Point mutations in a minibinder directed against a clostridial DNA alkylation repair protein

The target was a DNA alkylation repair protein from Clostridia.

Target sequence: MLKDSMQRTDLDRIKRLIINKSWWDSVDSLANIIGILCAKYPELVQNHILSWAESENIWLVRISVLFQLKYKENTDRELLKLIILKNTNNKEFFITKAFGWALREYSMTNKEWVKLFLESNTLQSLSVREASKYL

Starting binder sequence: SEAERKAALAAIKRAIRILKKDAKEGLVSAEVVKELEKKLNKRAKDPKFAAKFLEFFLIAIREEENGIQDYSPQDLVDLVQNILSQ

Modelled complex:
Amino acid sequence: MLKDSMQRTDLDRIKRLIINKSWWDSVDSLANIIGILCAKYPELVQNHILSWAESENIWLVRISVLFQLKYKENTDRELLKLIILKNTNNKEFFITKAFGWALREYSMTNKEWVKLFLESNTLQSLSVREASKYL
Amino acid sequence: SEAERKAALAAIKRAIRILKKDAKEGLVSAEVVKELEKKLNKRAKDPKFAAKFLEFFLIAIREEENGIQDYSPQDLVDLVQNILSQ
């Protein structure tokens, strides 16, 4: 698959696709691609993902939450926690739904961590509802 | 443009139809839906609101149709409330 041939510089091209909305109905597919790229080149998290988490572009923020969606046991849960808590006051629907989705997915790998996270922190009700589906 | 405005009004009307059907089925609060319909009809005249509504509603529909995410009846209420709060 072409994903295996991708290089770290491809991230800037993917960012432009997200911002341009020319790949709108595949933004979440781009999150998966970015997850593969960040697994291959972990420095991209520090160099790009963390800045996306603070962006005014809600789709970059959403991808910063979702890029670990398929990581399972390899999820950096402290990073996931950091990104969610940095954005806890953001009430945008697609961001708060993404928090719930990421936590729900990770709960299939580490149910007790997600339970504790939800008990210890205040998230929007949409995020809690979505995250709690399998707890 | 006129086409975008017509599409936005159609999107608002479609959302109201879905919300009312969901309320009739007891899946969401009928009182909340009544209030949302009132606010949506009022705000539909604002082109900036209508354009934002169209954008977000189309995104939600495409995510559901493409199997990317499921949208519950309450998710639609939350989406509409979020758009109205802006």

All structures and outcomes described here were computational predictions, and none was tested experimentally.

The first variant, Y71R, replaced a binder loop tyrosine that lay against the target's F93 and K97. It was predicted to be a loss for binding. The complex could no longer be modelled with confidence, perhaps because a positive charge was unwelcome between an aromatic ring and a lysine.

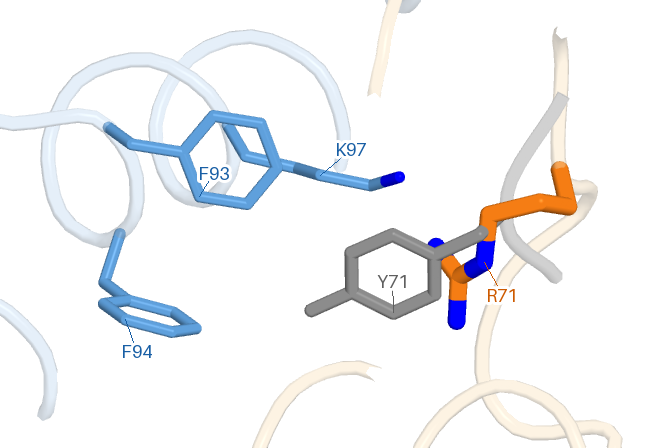
Y71R beside target F93, F94 and K97, with the old side chain in gray, the new one in orange and target residues in blue. In every panel, a dashed line is a polar contact in that particular model; a bond that most other predictions lack is treated as absent in the text.

I59V/Y71E changed the same tyrosine along with a helix 3 isoleucine that rested on the target's W24, W59 and F94. With both mutations, the complex was expected to be less stable. No reliable pose emerged. Either the shorter valine or a charge at position 71 could have been responsible.

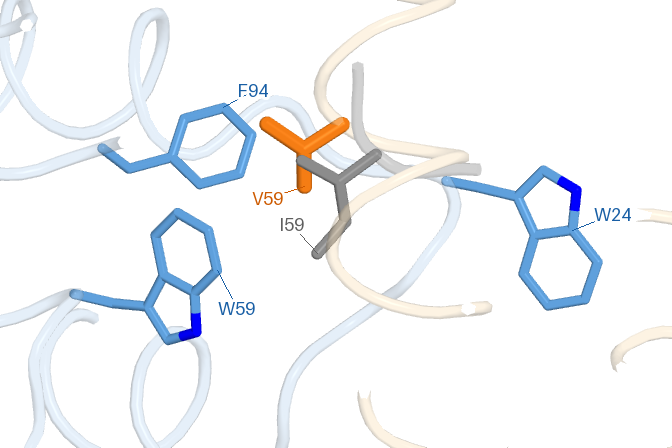
I59V with target W24, W59 and F94.

Q74E altered a helix 4 glutamine that lay against the target's R129. The prediction classed it as affinity-neutral. The glutamate formed a salt bridge with R129, which may have added little because the binder's D75 and D78 already paired with that arginine. The starting sequence remained the working design.

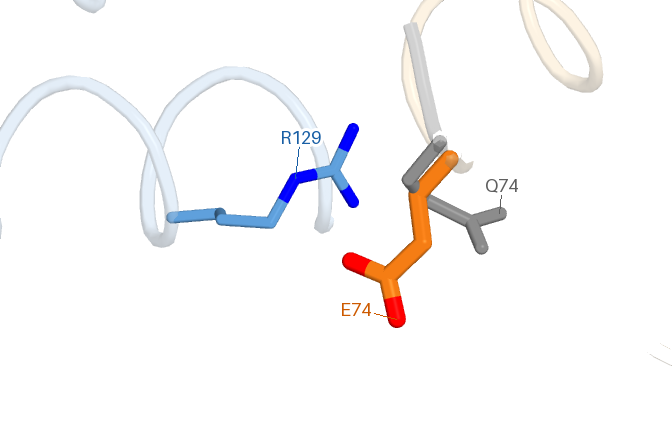
Q74E with target R129.

D78M replaced one of those helix 4 aspartates, which also touched the target's F93. Judged against the working design, it diminished predicted binding. The binder's placement became uncertain, plausibly because an uncharged methionine could not maintain the salt bridge to R129.

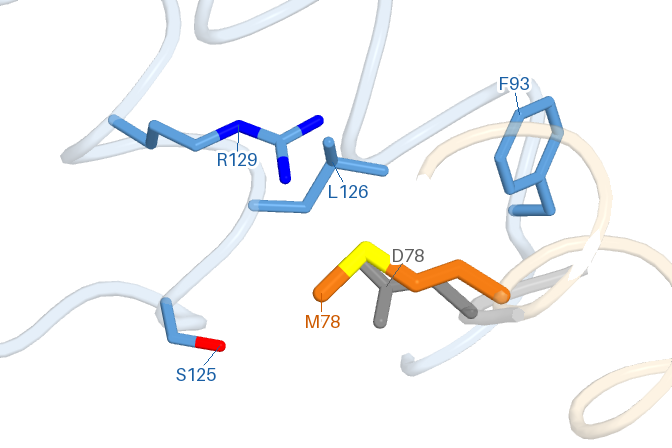
D78M with target F93, S125, L126 and R129.

N82F changed a helix 4 asparagine that hydrogen-bonded to the backbone of target K91 and F93 and packed against E92 and F93. The modelled binder performed like the working design, and the mutation was not kept. The phenylalanine lost those hydrogen bonds but touched E92, F93 and F94. Elsewhere, the binder's I68 reached target W101 and its Q69 hydrogen-bonded to K97, while its Q86 released E92. The gains and losses apparently cancelled.

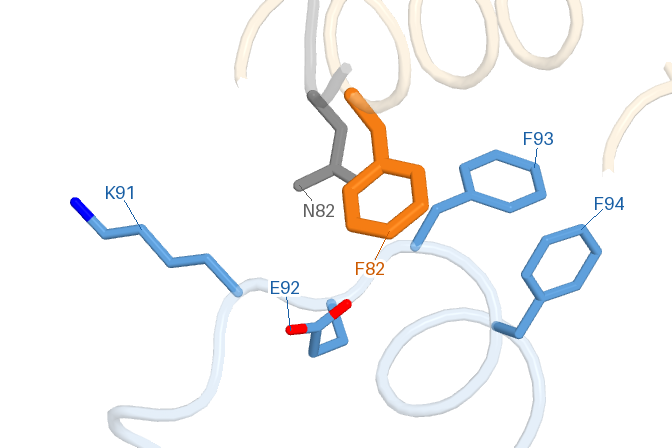
N82F with target K91, E92, F93 and F94.

F56Y/D70E altered a helix 3 phenylalanine resting on target F94 and a loop aspartate with a backbone hydrogen bond to target K97. For this variant, predicted affinity improved, and it became the working design. Y56 kept the F94 contact, and also packed against and hydrogen-bonded to the target's E92. E70 retained the backbone bond and formed a salt bridge with the target's K133. Each mutation thus seemed to extend polar reach while preserving an existing contact, although their contributions were not separated.

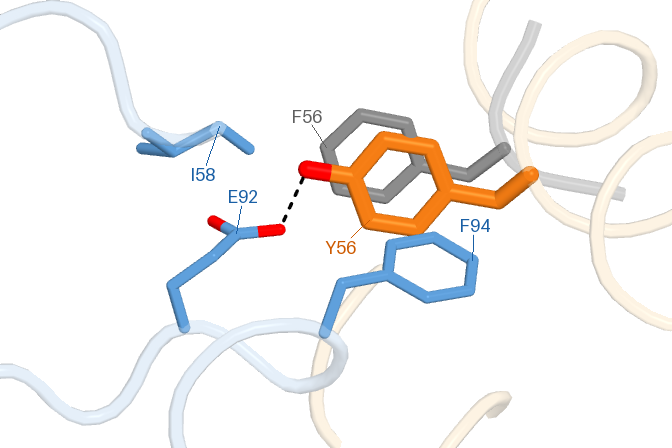
F56Y with target I58, E92 and F94.

Y56H replaced the new tyrosine, which spanned the target's E92 and F94. It counted as a predicted setback for binding. Histidine still touched F94, as the binder's L79 now did, but lost its hold on E92. The smaller ring was probably too short to span both residues.

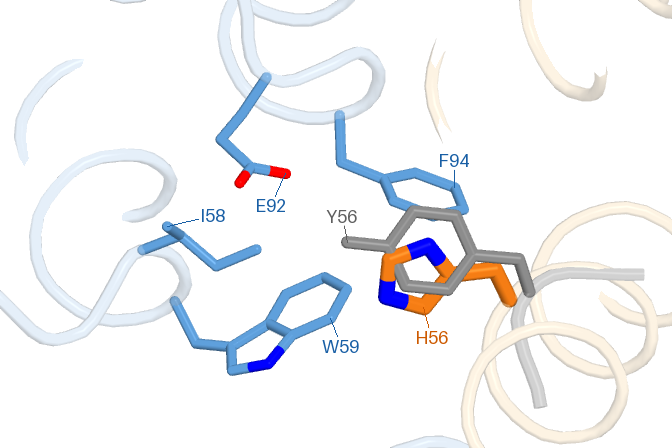
Y56H with target I58, W59, E92 and F94.

D78Y returned to the aspartate that touched target F93 and paired with R129. Were the binder to acquire it, the complex was expected to be less stable. Tyrosine packed against the target's F93 and L126, and the binder's S72 gained a hydrogen bond to R129. Neither apparently made up for the salt bridge, which methionine had also removed.

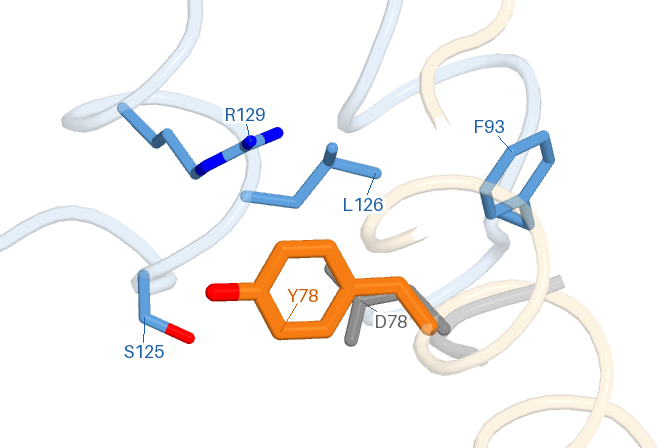
D78Y with target F93, S125, L126 and R129.

I59W enlarged the helix 3 residue seated against the target's W24, W59 and F94. It was classed as affinity-reducing in the prediction. The new tryptophan kept those neighbors and also reached target V27, so the contacts did not explain the result. Its bulk may have fitted the aromatic patch less well.

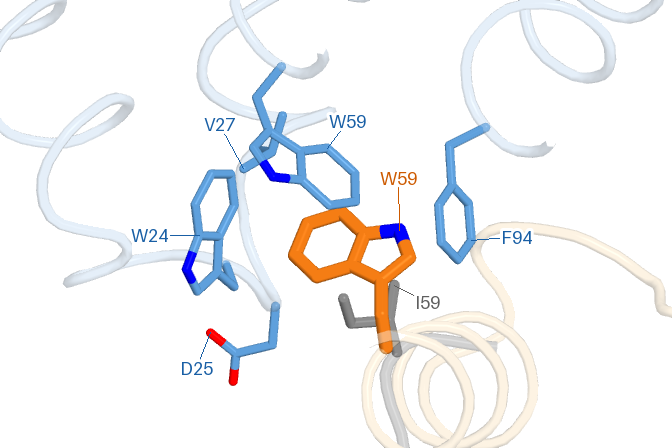
I59W with target W24, D25, V27, W59 and F94.

N82M again removed the asparagine that bonded to the backbone of target K91 and F93. Relative to the working design, it weakened predicted binding. Methionine packed against E92 and F93 without the hydrogen bonds. Unlike phenylalanine, it did not reach F94, and so may have offered too little in exchange.

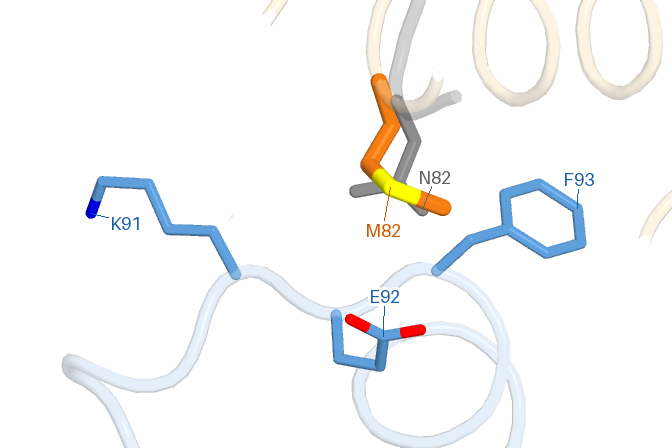
N82M with target K91, E92 and F93.

R62A/E63L changed adjacent residues in helix 3. The binder's R62 had packed against and formed a salt bridge with target D25, while its E63 had paired with the target's own R62. The modelled binder greatly underperformed the working design. No dependable pose was obtained. Removing both charge pairs probably left this region unanchored, though neither mutation was tested alone.

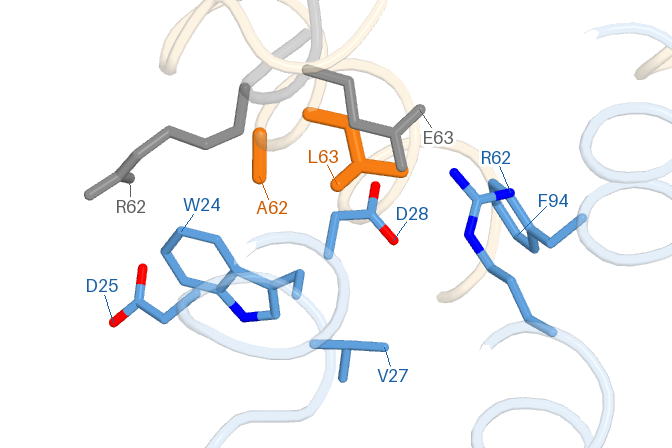
R62A/E63L with target W24, D25, V27, D28, R62 and F94.

Q69H/Y71Q altered the binder's loop, where Q69 lay against target K97 and W101, and Y71 against F93 and K97. Predicted affinity declined for this variant. Neither new residue kept a consistent contact with the target. The binder's I68 also left target D28, and E70 lost its backbone bond to K97, suggesting that the pair loosened the whole loop.

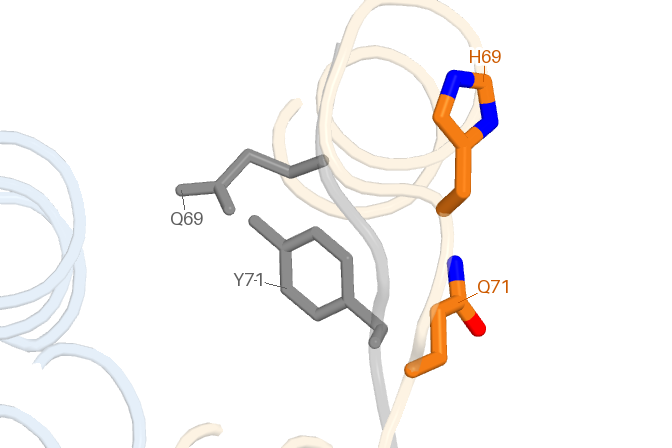
Q69H/Y71Q, with the old binder laid onto the new pose and no target residue close enough to be drawn.

I59M/D78E replaced the isoleucine on target W24, W59 and F94 and the aspartate on F93 and R129. The pair was a predicted loss for binding. Methionine kept the same aromatic neighbors, and glutamate kept the salt bridge but left F93. The binder's Y56 no longer packed against target E92, and Q86 lost its hydrogen bond there. The longer side chains may have shifted the fit, but neither could be singled out.

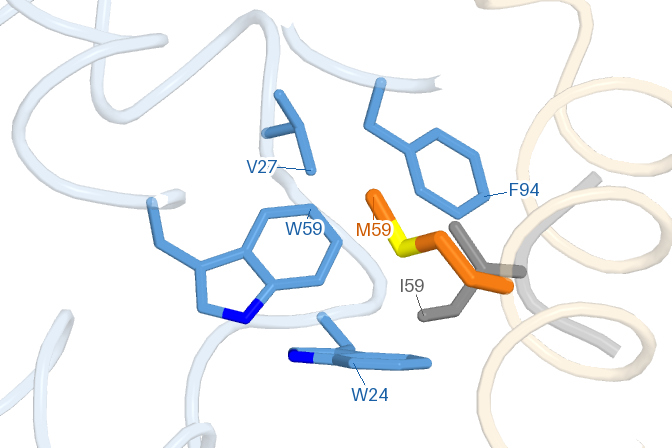
I59M with target W24, V27, W59 and F94.

L79H changed a helix 4 leucine that rested on the target's F93. With this mutation, the complex was expected to be far less stable. The model could not place the binder confidently. A polar imidazole was probably a poor substitute for leucine against this hydrophobic surface.

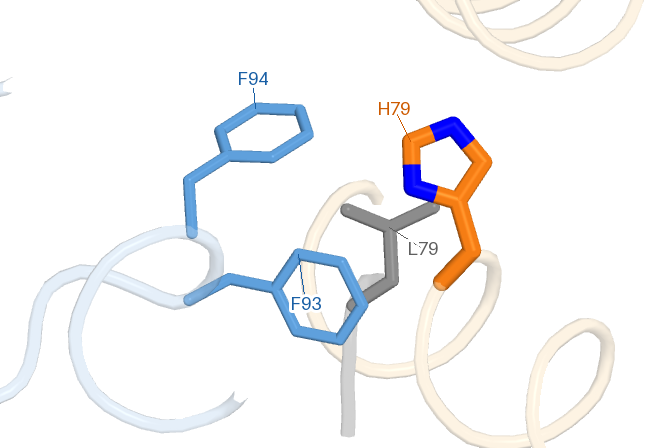
L79H with target F93 and F94.

N82V put a short, branched side chain in place of the asparagine that gripped the target's K91 to F93 segment. The prediction placed it among the affinity-reducing mutations. Valine touched only F93. Like methionine, it appeared to surrender the backbone hydrogen bonds without the broader packing of phenylalanine.

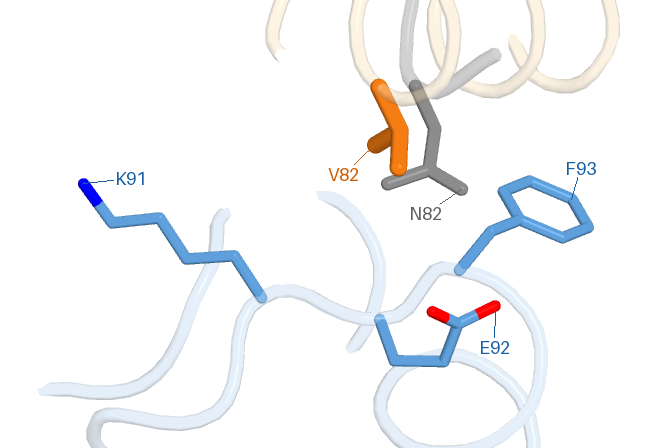
N82V with target K91, E92 and F93.

Y71L replaced the loop tyrosine that lay against target F93 and K97. Judged against the working design, it greatly improved predicted binding and was carried forward. The leucine itself only grazed F93. However, the binder's A60 now met target F94 and its D75 packed against F93, while Y56 stopped packing against E92. A smaller nonpolar residue may have let the helices settle onto the two phenylalanines. This reading was consistent with the poorer variants carrying arginine, glutamate or glutamine here, although the latter two included a second mutation.

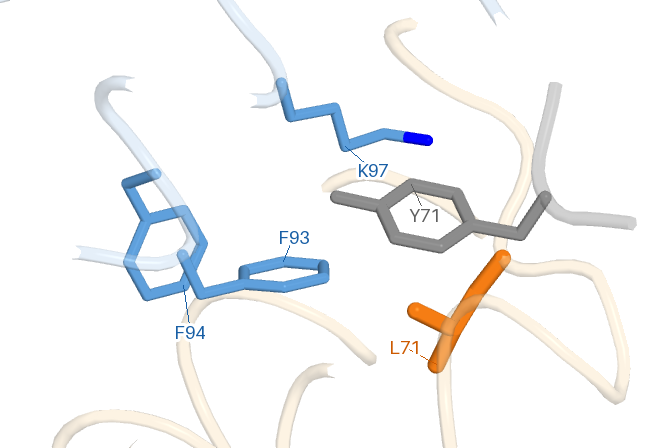
Y71L with target F93, F94 and K97.

The best design overall was therefore F56Y/D70E/Y71L. Its interface was modelled with confidence, and it was predicted to bind far better than the starting binder.

Final binder sequence: SEAERKAALAAIKRAIRILKKDAKEGLVSAEVVKELEKKLNKRAKDPKFAAKFLEYFLIAIREEENGIQELSPQDLVDLVQNILSQ

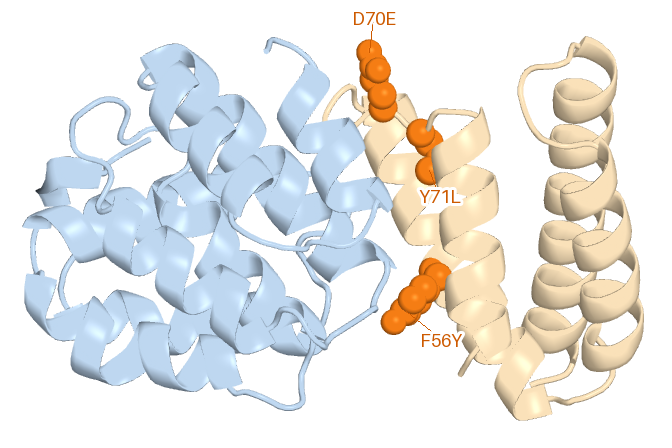
The whole final complex, with the target in pale blue, the binder in pale orange and side chains that differ from the start as orange spheres.

Taken together, the predictions favored a binder that covered the target's F93, F94 and W59 with nonpolar side chains of suitable size: isoleucine at binder position 59, leucine at 79 and, most clearly, leucine at the nearby position 71. Around this core they favored well-placed polar groups. These were tyrosine at 56 for target E92 and glutamate at 70 for K133, which were introduced together, aspartate at 78 for R129, and asparagine at 82 for the backbone of K91 and F93, where only phenylalanine proved a comparable substitute. The binder's R62 and E63 were best left charged, and D75 and Q69 remained in contact with target K97.

The predictions argued against charged or strongly polar residues at 71, histidine at 56 or 79, tryptophan at 59, methionine or valine at 82, and loss of the charge at 78. A further acid facing R129 brought no computed benefit, and new contacts were no guarantee of better predicted binding, particularly when they displaced a salt bridge or hydrogen bond.